How does a small protein hold on to a surface where oily and charged side chains sit side by side? Covering a leucine or a tryptophan is generally favorable, but covering a neighboring glutamate or lysine strips away its water, and something has to make up the loss. That is the problem posed by our target, the molybdenum cofactor biosynthesis protein MoaE from a TACK group archaeon.

Here is the target: MSCLQRPEGDGLRARLVDRISDLDELVEELKKSSEEIGAICIFIGVVRGISSGKRVLRLEYEAHEKLAPEVLAKLLEEAKARHGIIDGAIEHKVGSAGVGELVMCVAVASRHRQEAFRALEELVNAVKHKAPIWKKEVTEEGAYWVEAKPEEAGQGQSNHRR

And here is the starting minibinder, 86 residues long: NKKGKEKMKPTLILEGAPDYIKEYIIPNVEFIKQMKKKYPNAKLTLNVILYVEELSEEFKKFLEEKKKELEKEGIEFKVELKPKKQ

Co-folded model of the target and the binder:
């Protein structure tokens, strides 16, 4: 039915989408899940125009349409258990995305800000490292299937200090 | 590995601790097989990075089964072990 109607309160939203949801609507929907929510943190992935010194023309996302939502949902459940967040959502775009387009949204809602910060960072990294979703970067020099490279794309992930 | 990033072998990376990552290996094996059918000329690699010093014999057998499964499809399967410190 609508996004307001879920079978269980702990099922958490996880979807592959053609277009990232309206953020105002997402925030309002999350706020309704519990009066105890005091913090909402959101990560938005955006297509950069320059990547590794090359002009990006677009990204193309492939995903396992059946299994990717299941993996995303499982990642949300694990984040809830580990960090005690109240609710959350993951949306990932599939298909072609132009420069400046939104391609990923991860939202977490929690009682206090500290668990939201920790859960969000961990969850975003988990999606990038575990979900069966892959991007092809189309540049002026060619098309490349992209995964995190340790020295550049993994700067935040490999930074275990501070 | 002849031309740019498309010239390098495309690699799907799956990374984590063994207890969690095993459940994520299977959907990514299915995914990369789907990708190979869609792009039969692509030289695809699934690289599994595990934060563990040693693998159990059971997990080794599991990984060998997935390696054989993927290599039958012409997909390279790699496993890397990294120390836990994060």
């Amino acid at each position: 039915m609508s996004c307001l109607q879920r079978p269980e309160g702990d099922g958490l939203r996880a979807r592959l989408v053609d277009r990232i949801s309206d953020l105002d609507e997402l925030v309002e929907e999350l706020k309704k899940s519990s009066e105890e929510i005091g913090a909402i943190c959101i990560f938005i992935g955006v297509v950069r125009g320059i990547s590794s010194g090359k002009r990006v023309l677009r990204l193309e996302y492939e995903a396992h349409e059946k299994l990717a939502p299941e993996v995303l949902a499982k990642l949300l459940e694990e984040a809830k258990a580990r960090h005690g967040i109240i609710d959350g959502a993951i949306e990932h775009k599939v298909g072609s995305a132009g420069v400046g387009e939104l391609v990923m949204c991860v939202a977490v809602a929690s009682r206090h800000r500290q668990e939201a910060f920790r859960a969000l960072e961990e969850l975003v990294n988990a999606v990038k490292h575990k979900a069966p979703i892959w991007k092809k970067e189309v540049t002026e020099e060619g098309a490349y299937w992209v995964e995190a490279k340790p020295e550049e794309a993994g700067q935040g992930q490999s930074n275990h200090r501070r | 590995n002849k031309k740019g990033k498309e010239k390098m072998k495309p690699t799907l990376i799956l990374e984590g601790a063994p207890d969690y990552i095993k459940e994520y290996i299977i959907p990514n094996v299915e995914f990369i097989k789907q990708m190979k059918k869609k792009y039969p000329n692509a030289k695809l690699t699934l690289n599994v990075i595990l934060y563990v010093e040693e693998l159990s014999e059971e997990f080794k057998k599991f990984l060998e089964e997935k390696k054989k499964e993927l290599e039958k499809e012409g997909i390279e399967f790699k496993v890397e072990l990294k120390p836990k410190k994060q």

All the structures are models, and it is computation, with no experiment, that decides whether a mutation helps binding, hurts it or leaves it alone. Every mutation is in the binder, and each variant is built on, and compared with, the best design so far, which I call the current lead.

We begin with K5Y+M8G+E23N+E30R, and predicted binding is far weaker. The binder's Lys5 and Met8 have no steady partners, but its Glu23 forms a salt bridge with target Lys74, and its Glu30 lies against target Leu67. Asparagine gives up that charge pair, and arginine reverses the charge at position 30. No reliable complex emerges, so we cannot say which change matters.

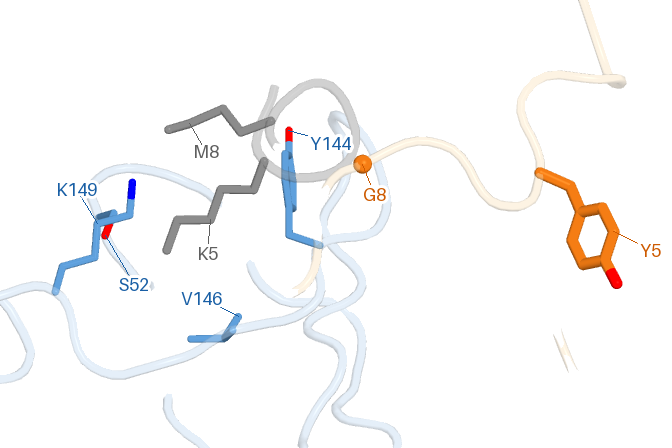
K5Y and M8G overlaid on the earlier pose near target Tyr144, Val146 and Lys149, with old side chains gray, new ones orange and target residues blue. In every panel, a dashed line is a polar contact in that particular model; the text counts only contacts that most of the models share.

K38F, on its own, is predicted to destabilize the complex severely. Lys38, on the binder's first helix, makes a salt bridge with target Glu62. The variant cannot be placed with confidence, but a bulky, uncharged ring is plausibly a poor neighbor for a carboxylate.

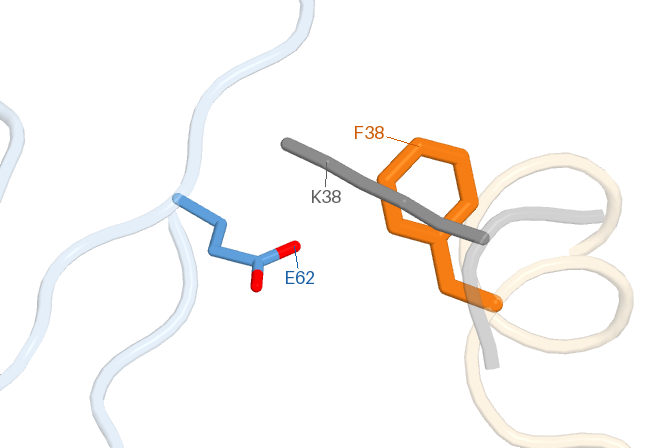
K38F beside target Glu62.

Y20H+E23D+F31D+K85R is expected to reduce affinity greatly. In the current lead, binder Phe31 nestles among target Glu62, Ala63, His64, Pro132, Ile133 and Trp134. The variant sits differently: its Asp31 and Asp23 find no steady partners, and its His20 now meets target His64, Leu67 and Trp134. Putting a charge in place of a well-enclosed ring is a likely culprit, though it is not tested alone.

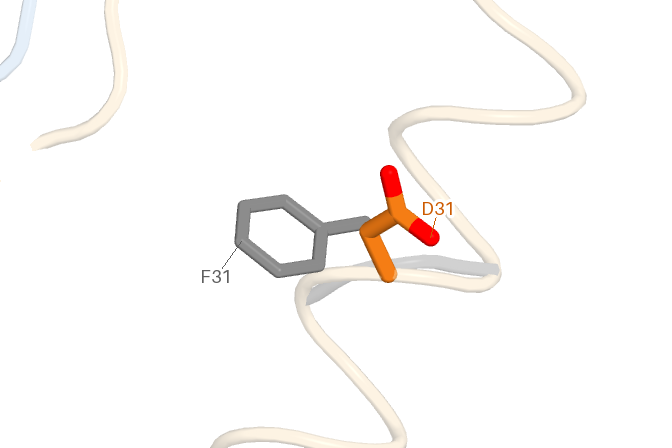
F31D with the old binder overlaid on the new pose, where no target residue is near enough to draw.

With E6Q+I13T+Y24L+Q34E, predicted binding is much weaker, and the model settles on no clear arrangement. Of the binder residues replaced, Glu6 touches target Ala143, Ile13 touches target Glu147, and Gln34 only grazes the surface. Tyr24 is the most involved, lying across target Val71, Lys74, Leu75 and Lys130 and hydrogen bonding to Glu78.

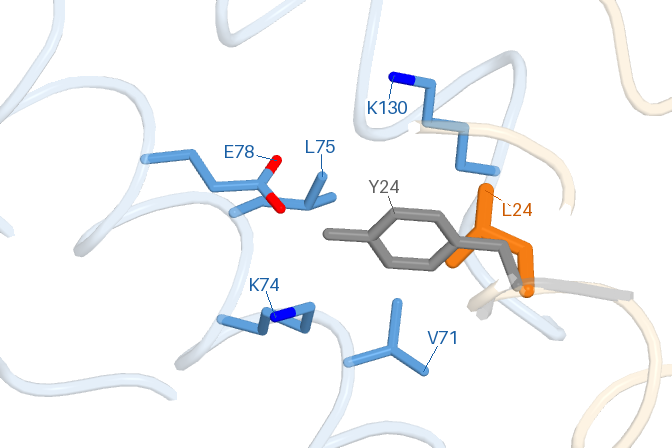
Y24L overlaid on the earlier pose, among target Val71, Lys74, Leu75, Glu78 and Lys130.

K5I+F31Y+K38F+Y39N is predicted to be strongly destabilizing, with no dependable structure to inspect. It adds a hydroxyl to the enclosed ring at binder position 31 and removes Tyr39, which hydrogen bonds to target Glu62 and rests on target Trp145. Since K38F is damaging by itself, we learn little about the others.

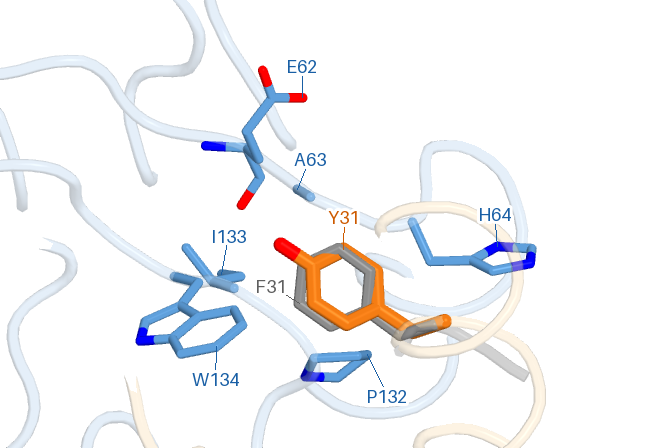
F31Y overlaid on the earlier pose, surrounded by target Glu62, His64, Pro132 and Trp134.

Now take Y24L alone: the expected loss of affinity is large, and the binder's placement is uncertain. Leucine is still hydrophobic, but it has neither the ring's reach nor a hydroxyl for target Glu78. Tyrosine probably suits this spot because it serves the oily and charged parts at once.

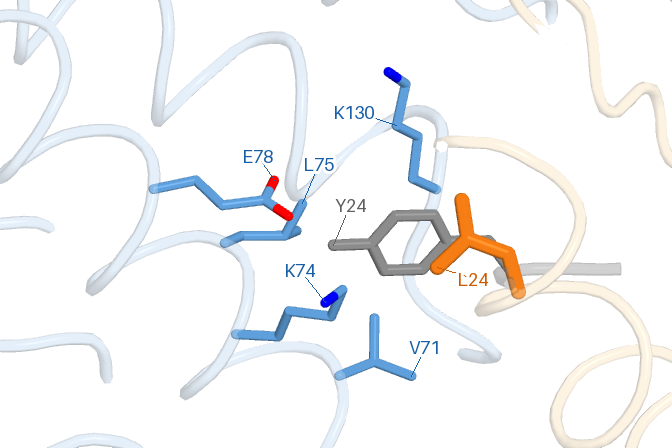
Y24L among target Val71, Lys74, Leu75, Glu78 and Lys130.

For I13M+L14E+P27L+Y39P, predicted binding is far weaker. The binder's Leu14, lying along target Lys130, becomes charged; its Pro27, against target Leu67 and Val71, becomes bulkier; and its Tyr39 hydrogen bond to target Glu62 is no longer possible. Without a trustworthy model, the blame stays shared.

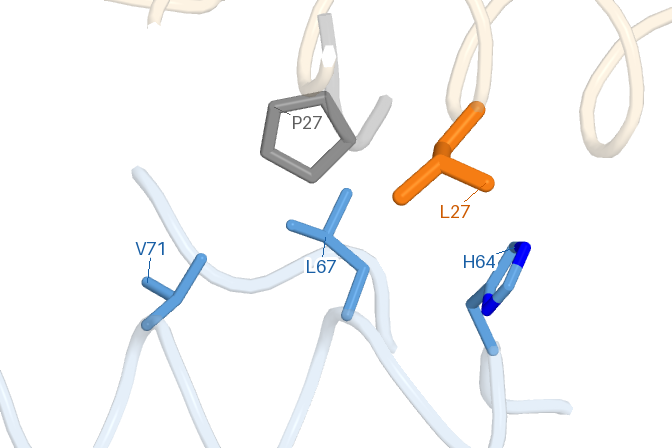
P27L near target His64, Leu67 and Val71.

L14I is expected to enhance affinity. This residue, in the binder's first strand, moves its contact from target Lys130 to His129, and neighboring binder Glu15 gains a hydrogen bond to that histidine. Isoleucine branches close to the backbone and favors strands, so it may settle this segment against the target. L14I joins the current lead.

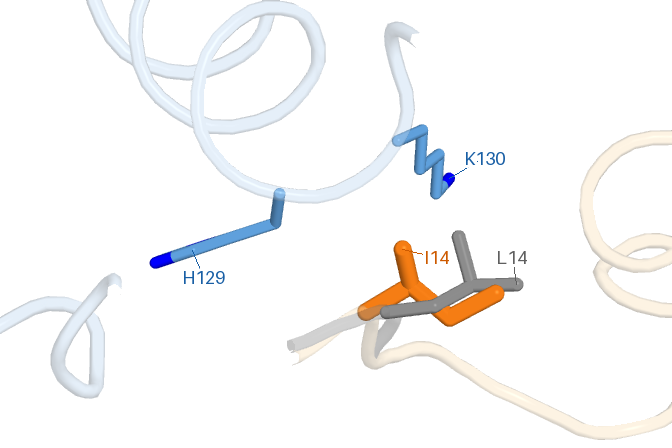
L14I beside target His129 and Lys130.

Next door, I13S leaves predicted binding essentially unchanged. The binder's isoleucine touches target Glu147, whereas serine only brushes target His129 and Ala148. That contact apparently contributes little, and the current lead stays.

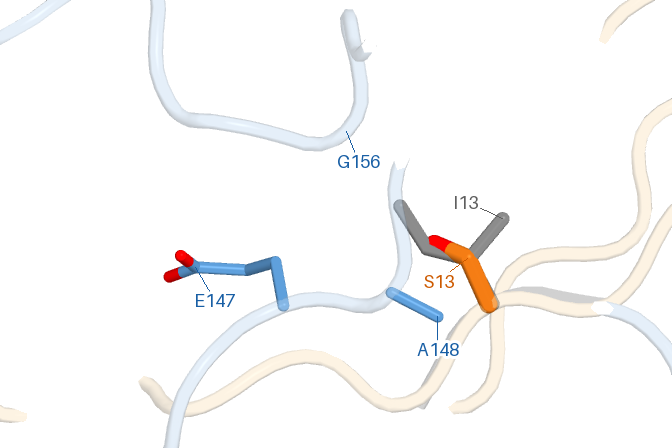
I13S near target Glu147 and Ala148.

K38M is predicted to destabilize the complex. Methionine still reaches target Glu62, but the salt bridge is gone. Both uncharged replacements at this position fare worse, which suggests that the positive charge matters; methionine's more lysine-like shape may explain its milder penalty.

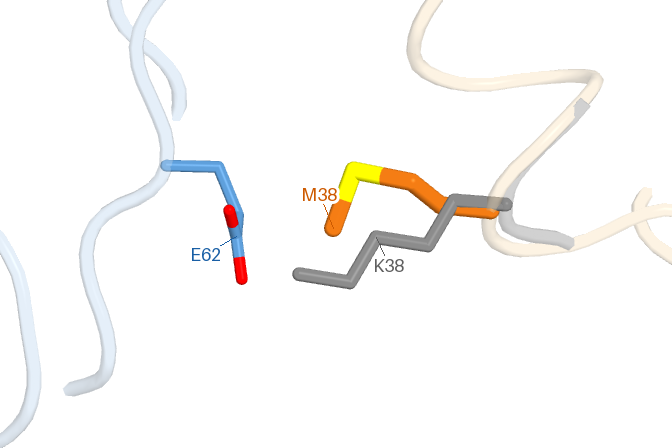
K38M next to target Glu62.

T11E+Y24V+N28L+F31L is expected to reduce affinity sharply, and yields no credible complex. The binder trades both central aromatic rings for smaller side chains and loses Asn28's hydrogen bond to the backbone of target Lys130. It also puts an acid where its Thr11 touches target Glu147. Any of these could contribute.

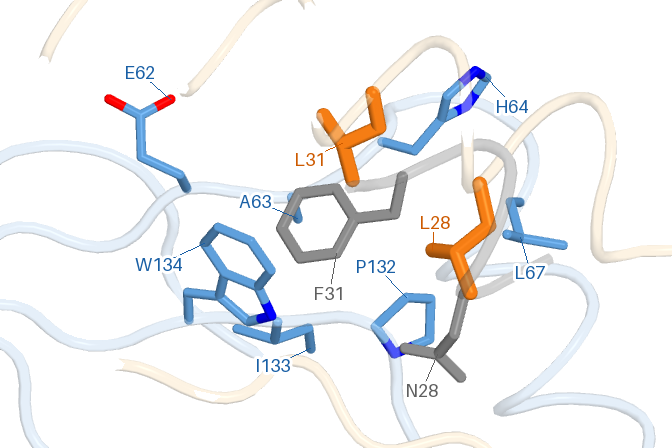
F31L and N28L near target His64, Leu67, Pro132 and Trp134.

With Y20R, predicted affinity holds about level. Binder Tyr20 has no steady partner; arginine gains a salt bridge with target Glu78 but also approaches target Arg82. Attraction and repulsion may cancel, and the mutation is not kept.

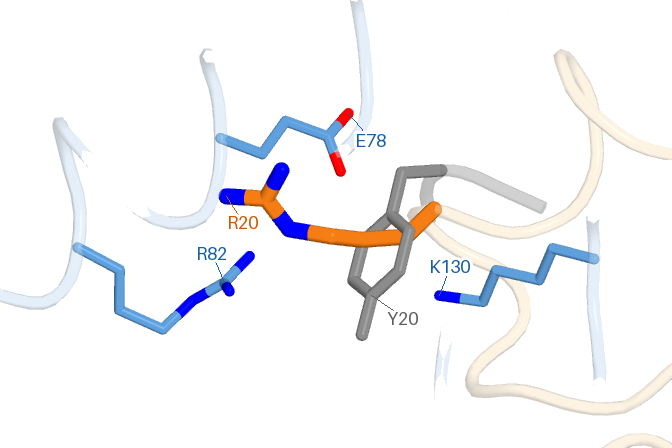
Y20R near target Glu78, Arg82 and Lys130.

I13E makes predicted binding weaker. It places a carboxylate beside target Glu147, where isoleucine offers a neutral contact. Since serine is tolerated here, repulsion is a likelier explanation than the loss of isoleucine.

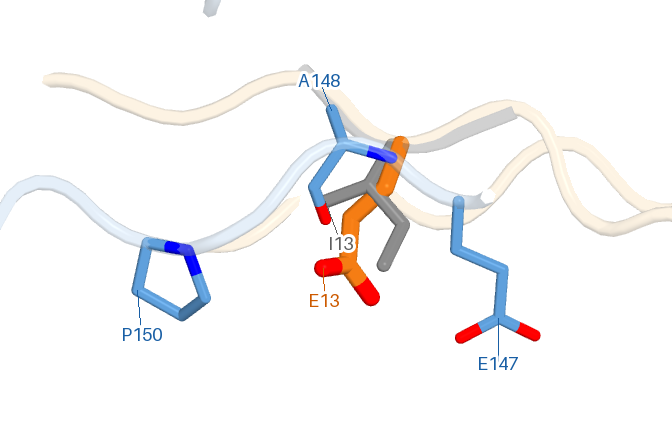
I13E beside target Glu147, Ala148 and Pro150.

K85R has no appreciable effect on predicted stability. In the current lead, Lys85, near the binder's end, forms a salt bridge with target Glu151, while arginine makes no lasting contact. This peripheral charge pair seems dispensable, and the lead is unchanged.

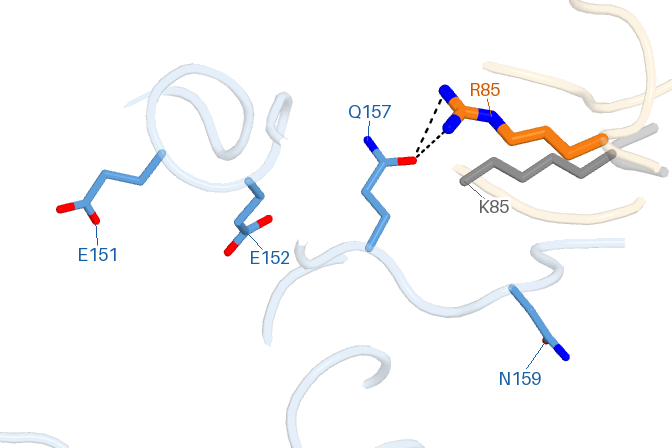
K85R near target Glu151 and Glu152.

A42M is predicted to stabilize the complex. Alanine, in a binder loop, has no steady contact, but methionine reaches target Trp145, and a flexible, nonpolar side chain is well suited to covering an indole ring. Elsewhere, binder Lys7 gains a salt bridge with target Glu147, which may help too. We carry A42M forward alongside L14I.

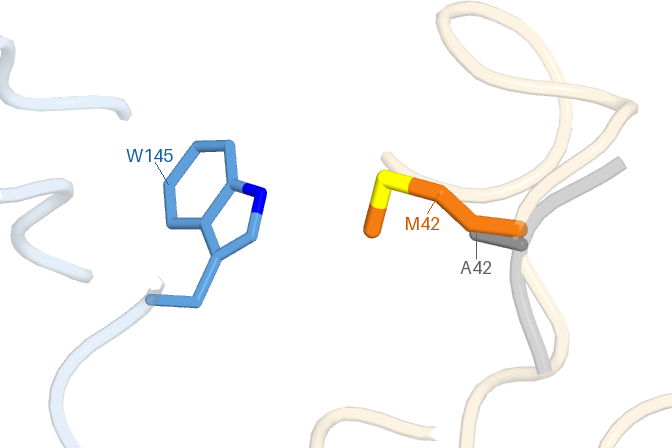
A42M against target Trp145.

I21L is expected to preserve affinity. Either isomer rests against target Lys130, presumably along its hydrocarbon stem. Binder Tyr24 picks up some extra contact with target Glu78, to no evident benefit, and the current lead stands.

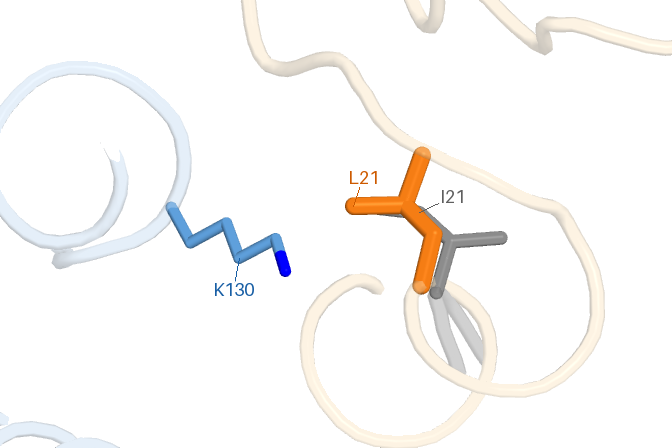
I21L beside target Lys130.

For K7N+I13S+Y20F+I21L, predicted binding is stronger, and this variant becomes the current lead. Binder position 7 exchanges its salt bridge with target Glu147 for a backbone-to-backbone hydrogen bond with target Ala143. The binder's Ser13 skims target His129, its Phe20 has no steady partner, its Leu21 stays on target Lys130, and its Thr11 loses some contact with target Glu147. I13S and I21L were each neutral alone, so the new backbone bond is an appealing explanation, but neither K7N nor Y20F is tested separately.

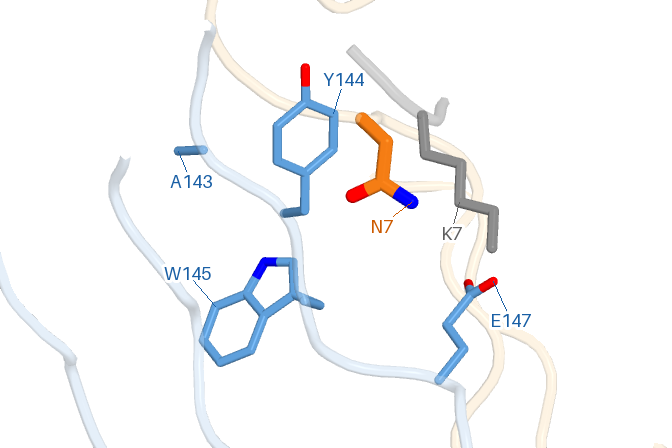
K7N near target Ala143, Tyr144, Trp145 and Glu147.

That brings us to the best design overall, K7N+I13S+L14I+Y20F+I21L+A42M. Its predicted binding is far stronger than that of the starting design, and its interface is modelled with confidence.

Its sequence is: NKKGKENMKPTLSIEGAPDFLKEYIIPNVEFIKQMKKKYPNMKLTLNVILYVEELSEEFKKFLEEKKKELEKEGIEFKVELKPKKQ

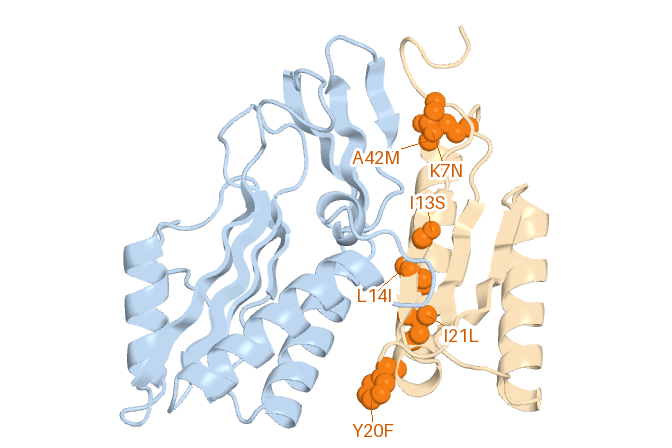
The whole final complex, with the target pale blue, the binder pale orange and the side chains that differ from the start as orange spheres.

So what does this target want? The predictions favor a binder helix with tyrosine at 24, spanning target Val71 and Leu75 while hydrogen bonding to Glu78, and a positive charge at 38 for target Glu62. They also favor keeping the phenylalanine at 31 against target Pro132 and Trp134, the asparagine at 28 and the tyrosine at 39, although these were only ever changed in combination.

Around that core, the models prefer isoleucine at binder position 14, next to target His129, and methionine at 42, joining the binder's Pro10, Leu12, Met35 and Leu44 over target Trp134 and Trp145. The best design also has backbone hydrogen bonds from binder positions 5 and 7 to target Ala143.

What the predictions discourage is shrinking the ring at 24, neutralizing 38, or placing an acid at 13 beside target Glu147. And they give little reason to chase salt bridges at the rim, where gaining one at binder position 20 or losing one at 85 makes no clear difference.